Client: The target is an aspartyl/asparaginyl/proline hydroxylase domain-containing protein from an Actinomycetes bacterium. Its site combines a largely hydrophobic surface of helices and strands with neighboring loops.

Target sequence: MLRFFHAHESPDAWHANPGWQFFGPALLPSMHSIVQSYAMAEPEFPKAMFARLMPSAGITRHTDSAASNLLVHKIHVPVATTPDVQFEVAGEYFHLEVGHAYEVNNVVPHSALNPSNTPRVHFIFEVYDAALVREA

Starting minibinder, 68 residues: MSDEARELDESEEELIEQAEESIERNAGSGKAVDKKGGIIPIPYSDPEKALEVFRNILEVFREYLRAL

Modelled complex:
């Protein structure tokens, strides 16, 4: 099941999830294309959102703790960013640039920092192969 | 039906314009991406397909901003 939701859990960051029925049909072809090389038999997308990290804001180091996170691939597509923006995974630092898509290991500690004076926006979605889940 | 899309301000227009330029520079180049570390760049072999994909996501983001 795919859905959007809106959350503002921090004064320095918010996630925007427009209604899936409105934007989902337009996003689905791109989501499928991004993960095509995974060769999944039955790709399903349980979550999709635009996530904005405001100037000078960060996301505190954490792991994604729900049990379903062991089943999903978490995909980040930068939409707006600057070279100063850092994403940290297990103590290593990366800049994720616009024009590429990335899988991020969300079950190890990770964090993000936007030290710039412009917002950073990523399109973030999850995907898993439903055929593999049923076979397990 | 009267659904009013809001106008984007100058800073939002600049974000979109810079994203368009970055997509054209990075996705259209066809560069291979290294698969090392805790972050794995997802490969595209066809730069035309990559351009289409990322331009579509950006257009949806623009429509989302106009609907806020």

How does the binder sit?

Consultant: Its second helix lies across the hydrophobic surface, its first touches target Val98, and a short strand pairs with the target backbone at Glu103. Every structure and binding effect discussed here is computed, not measured. Each design is compared with the baseline, the best design so far.

Client: What does D34R do?

Consultant: It is predicted to be neutral, so the baseline stays. Neither aspartate nor arginine at this binder loop position makes a lasting target contact, which probably leaves the charge reversal little to act on.

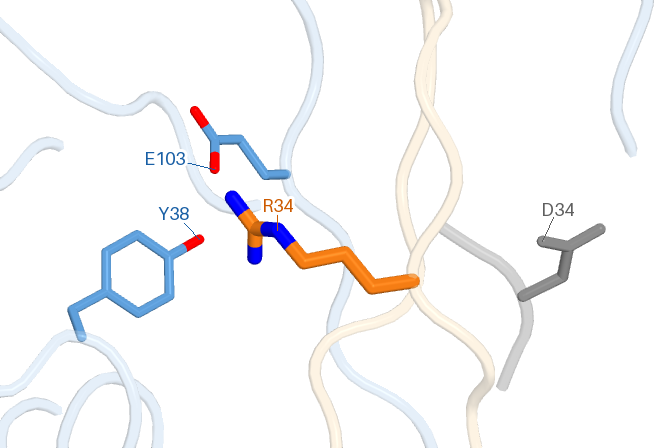
D34R with target Tyr38 and Glu103, showing the old side chain in gray, the new in orange and target residues in blue. Only one of the repeated predictions is pictured each time, with dashes for its possible hydrogen bonds; the discussion ignores those that don't recur across predictions.

Client: And Y64L, in the second helix?

Consultant: Predicted binding is about the same, and the edit is not kept. Binder Tyr64 rests against target Phe23, while leucine also reaches Phe5 and Phe50. Either side chain seems to suit this aromatic patch.

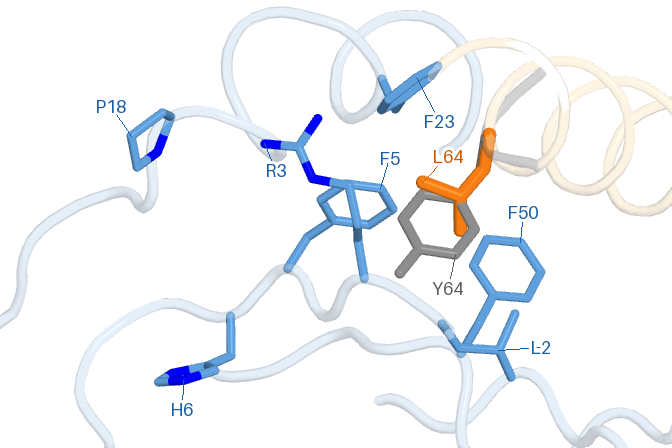
Y64L with target residues including Phe5, Phe23 and Phe50.

Client: What about A67H?

Consultant: The predicted effect is neutral, and alanine stays. Near the end of the binder's second helix, both residues only graze target Phe23, suggesting a peripheral position.

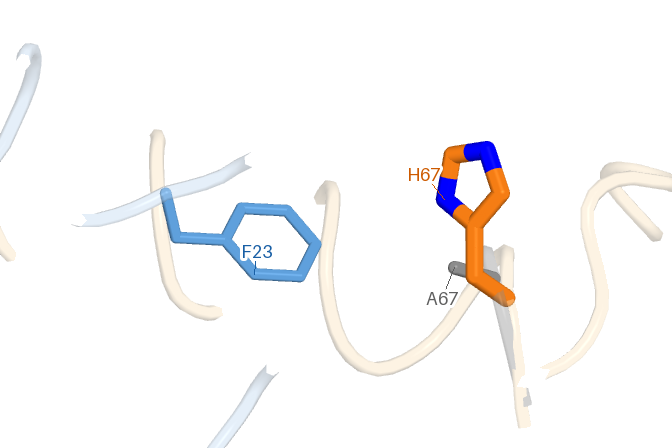
A67H beside target Phe23.

Client: How do A19F and V60F fare together?

Consultant: Predicted binding is far weaker, and both are dropped. Binder Ala19, in the first helix, skims target Val79 and Val98, while binder Val60, in the second, nestles against target Phe23, Ala26, Leu27 and Phe50. With both phenylalanines, the binder cannot be placed reliably. Crowding is plausible, but neither edit can be blamed individually.

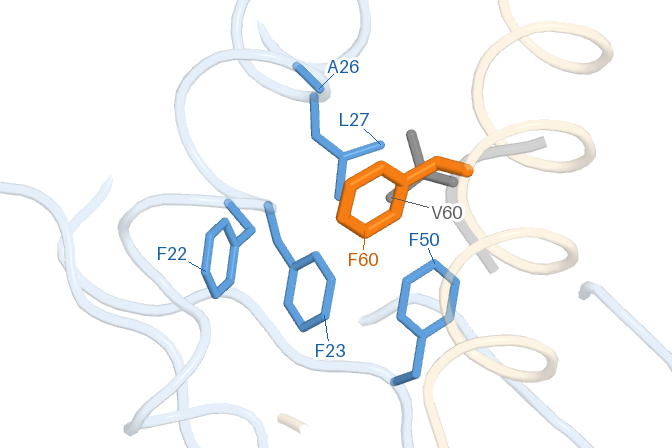
V60F with target Phe22, Phe23, Ala26, Leu27 and Phe50.

Client: What happens with V60I?

Consultant: It is predicted to be neutral, so valine remains. Isoleucine meets the same target residues, suggesting that this hydrophobic patch accepts an extra methylene without rewarding it.

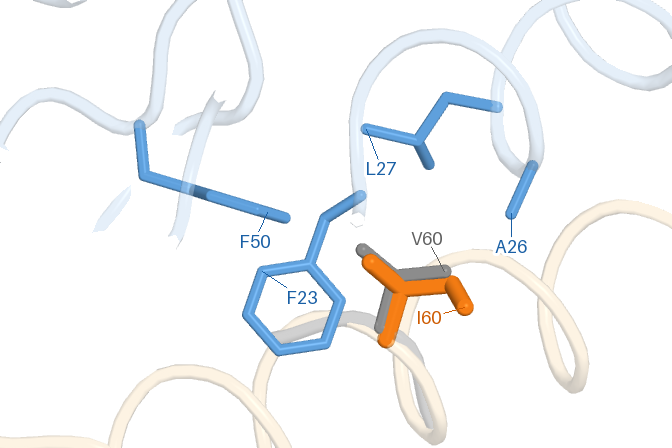
V60I among target Phe23, Ala26, Leu27 and Phe50.

Client: And N56T, on the same helix?

Consultant: Predicted binding hardly changes, and the baseline holds. Binder Asn56 hydrogen-bonds to target Ser30 and the backbone of Ala26, whereas threonine only brushes them. Those bonds may add little net benefit, since water can satisfy the same groups.

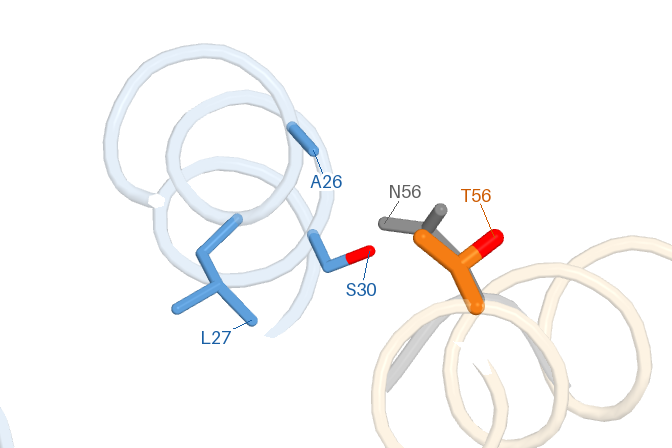
N56T with target Ala26, Leu27 and Ser30.

Client: What does A19L do?

Consultant: The predicted effect is negative, so it is discarded. Leucine presses against target Val98, which binder Ala19 scarcely reaches. The extra bulk may disturb how the first helix settles.

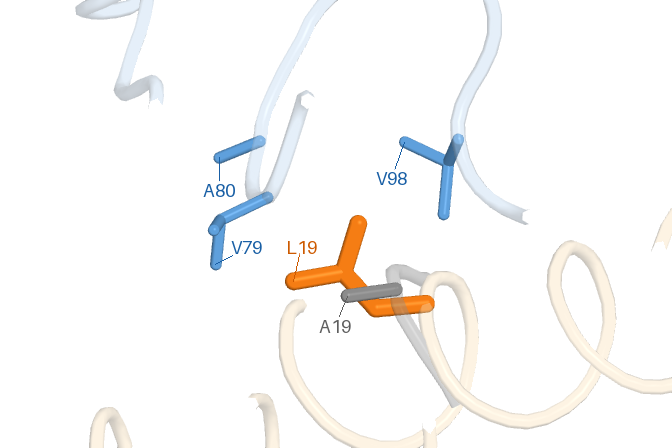
A19L with target Val79, Ala80 and Val98.

Client: And A19Y?

Consultant: This design is also predicted to bind more weakly, and alanine stays. Tyrosine lies against target Ala80, Thr81 and Val98 and hydrogen-bonds to the Thr81 backbone. The added contacts do not explain the loss, though a preference for a small residue fits every design that alters this position.

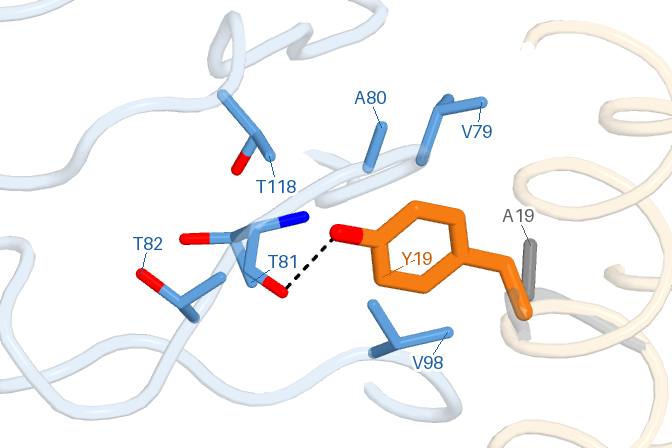
A19Y with target residues including Ala80, Thr81 and Val98.

Client: What about V53T with F54I, in the second helix?

Consultant: The pair is computed to be unfavorable and is not adopted. Binder Thr53 keeps valine's packing against target Ser30 and Ile34, and bonds to Ser33, but its backbone hydrogen bond to Ser30 is gone. Binder Phe54 spans target Val77, Gly99, His100 and Ala101, whereas isoleucine reaches only Gly99. Losing the broad ring may be costly, but this design cannot separate the edits.

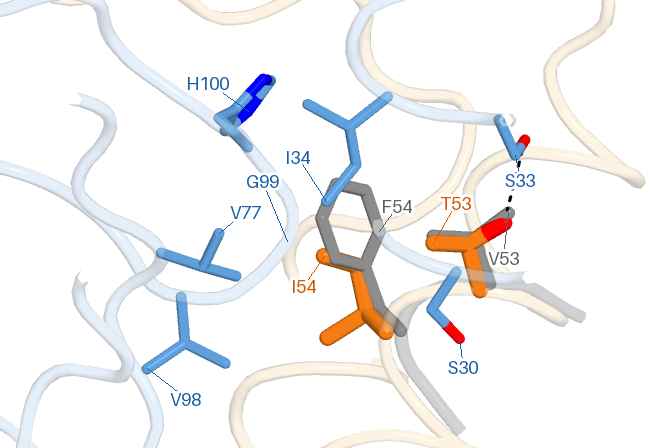
V53T and F54I with target residues including Ser30, Ser33, Ile34, Val77 and Gly99.

Client: How about V33A with G38N, in the loop before the binder's strand?

Consultant: Predicted binding is stronger, and this becomes the baseline. Binder Gly38 offers only a backbone hydrogen bond to target Asn105. Asparagine keeps it, adds hydrogen bonding through its amide, and packs against target Val89 and Asn105. Binder Ala33 lightly touches target Phe94, where valine has no stable contact.

The intervening loop also engages: the backbone of binder Lys35 bonds to target Glu92, and binder Lys36 bonds to the backbone of target Ala90. Binder Asp34, however, approaches the like-charged Glu92. Either edit, or both, could account for the gain.

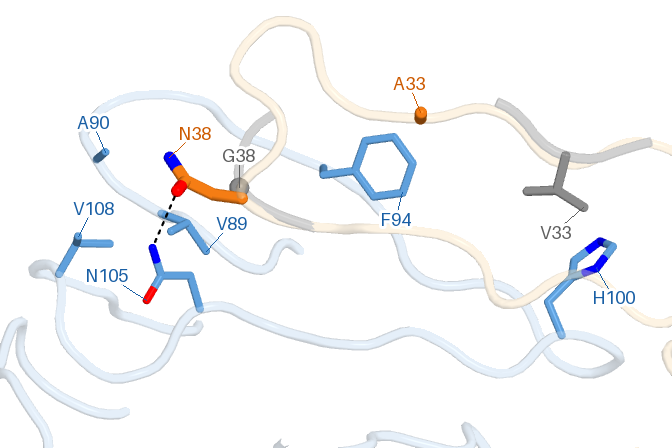
V33A and G38N with target residues including Val89, Ala90, Phe94 and Asn105.

Client: What does I42E do on that baseline?

Consultant: It is predicted to be deleterious and is dropped. Binder Ile42, just past the strand, sits among target Ile34, Tyr38, Ile75, Ala101 and Tyr102, with a backbone hydrogen bond to Ala101. Glutamate loses all of this and merely grazes target His100, while binder Lys35 lets go of target Glu92. Burying a charge in such a hydrophobic pocket is probably too costly.

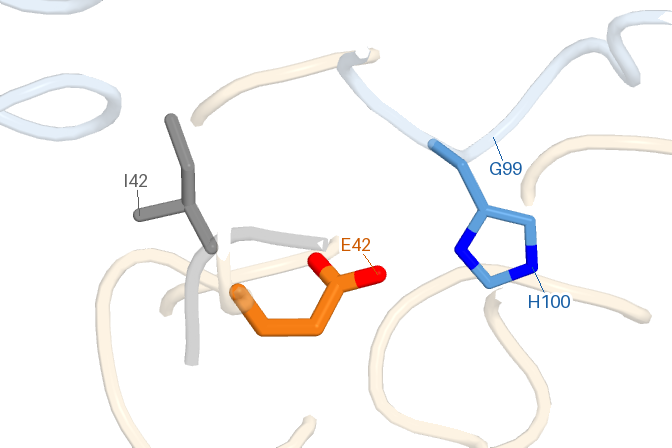
I42E with target Gly99 and His100.

Client: And K36L?

Consultant: Predicted binding is weaker, so lysine stays. Binder Lys36 bonds to the backbone of target Ala90 and, through its own backbone, to target Glu92. Leucine only skims target Phe94, and neighboring loop contacts shift. Its side chain cannot donate a hydrogen bond, which may release the loop.

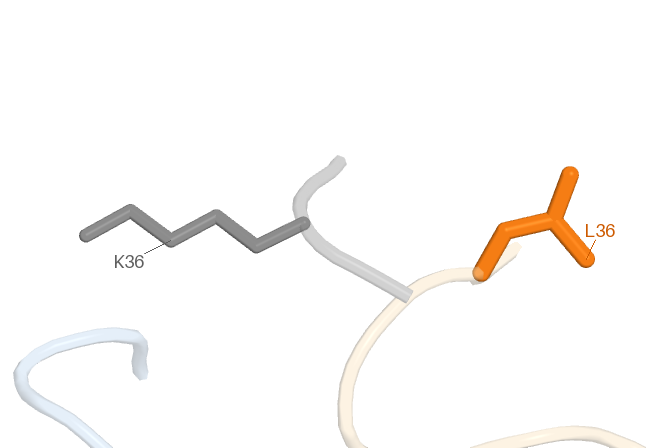
K36L, with no target residue near enough to be drawn.

Client: What about K35R?

Consultant: The predicted effect is negative, leaving the baseline in place. Binder Lys35 lies against target Glu92 and bonds to it through the backbone. Arginine just brushes target Phe94, and binder Lys36 loses its bond to target Ala90. Since the charge is preserved, side-chain shape may matter to this loop's arrangement.

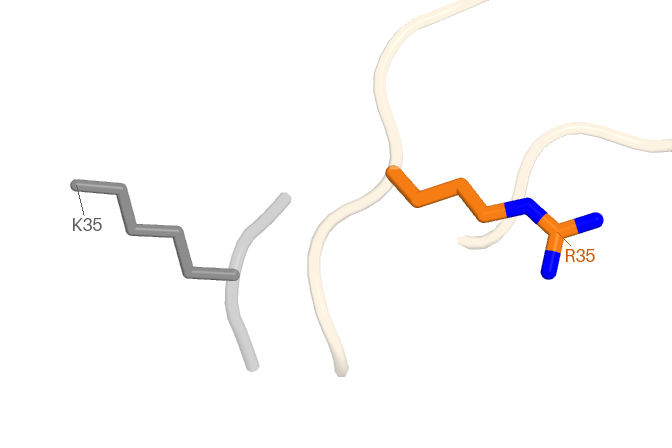
K35R, with no target residue within drawing distance.

Client: How do N38H and I42L fare together?

Consultant: They are predicted to be neutral, and neither is carried forward. Binder His38 retains asparagine's contacts and adds target Val108. Binder Leu42 keeps target Ile34, Tyr38 and Ile75 and the backbone bond to Ala101, but no longer packs against Ala101 or Tyr102. Both preserve the position's general chemistry, although opposing effects could be cancelling.

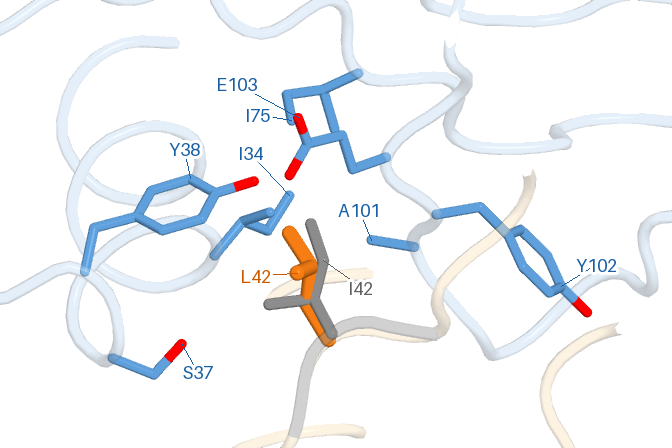
I42L with target residues including Ile34, Tyr38, Ile75 and Ala101.

Client: What does V53T do alone?

Consultant: It is predicted to be beneficial and joins the baseline. Like valine, binder Thr53 packs against target Ser30 and Ile34 and bonds to Ser30 through its backbone. Its hydroxyl adds a hydrogen bond to target Ser33, so a similar shape with a polar group appears to suit this serine-lined edge. That points toward F54I as the liability in the earlier pair, although the baseline differs.

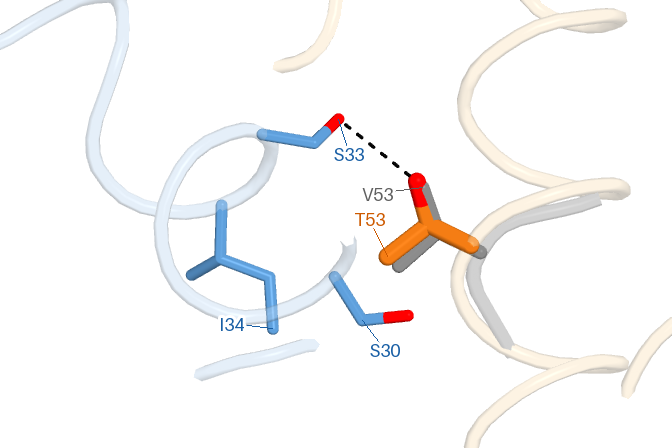
V53T with target Ser30, Ser33 and Ile34.

Client: And D34R on this baseline?

Consultant: The design is predicted to bind far more weakly, so aspartate stays. Binder Asp34 now rests against target Phe94, close to Glu92. Arginine might be expected to relieve the repulsion, yet it holds no steady contact and the binder adopts a different pose. The same edit is neutral in the starting design, so the position probably matters only once this loop lies against the target.

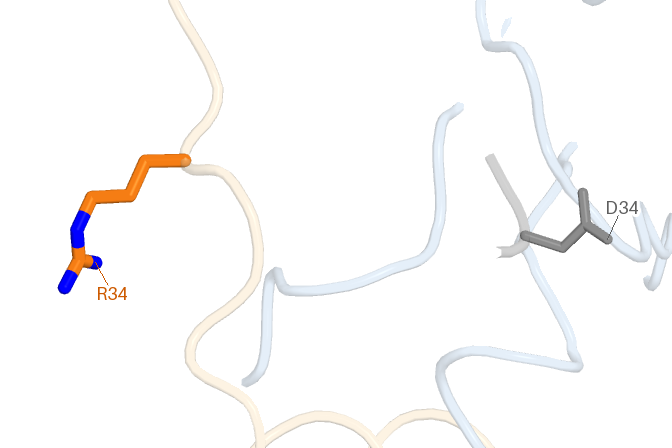
D34R, with no target residue close enough to appear.

Client: Which design is best overall?

Consultant: The one carrying V33A, G38N and V53T. Its predicted binding is far stronger than the starting design's, and its interface is modelled with confidence.

Final sequence: MSDEARELDESEEELIEQAEESIERNAGSGKAADKKGNIIPIPYSDPEKALETFRNILEVFREYLRAL

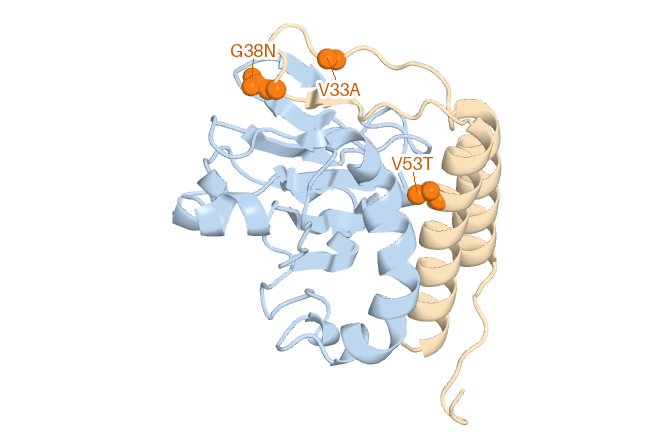
The final complex, with the target pale blue, the binder pale orange and the V33A, G38N and V53T side chains as orange spheres.

Client: So what does this target want from a binder?

Consultant: The predictions favor a hydrophobic core with polar edges. Binder Ile39 lies against target Phe87, Val89 and Phe94, and binder Ile42 fills the pocket by target Ile34, Tyr38 and Ile75, with backbone pairing along that stretch. On the binder's second helix, Phe54, Ile57, Val60, Phe61 and Tyr64 cover the nonpolar surface from target Val77 to Phe23. Isoleucine is tolerated at binder position 60, and leucine at 64.

At the edges, they favor threonine at binder position 53, facing target Ser33, and a hydrogen-bonding residue at 38, facing target Asn105, seen together with alanine at 33. The binder's loop fares best retaining Asp34, Lys35 and Lys36.

They argue against bulk at binder position 19, glutamate at 42 and, less certainly, losing the ring at 54. Extra contacts or a seemingly complementary charge do not by themselves bring stronger predicted binding.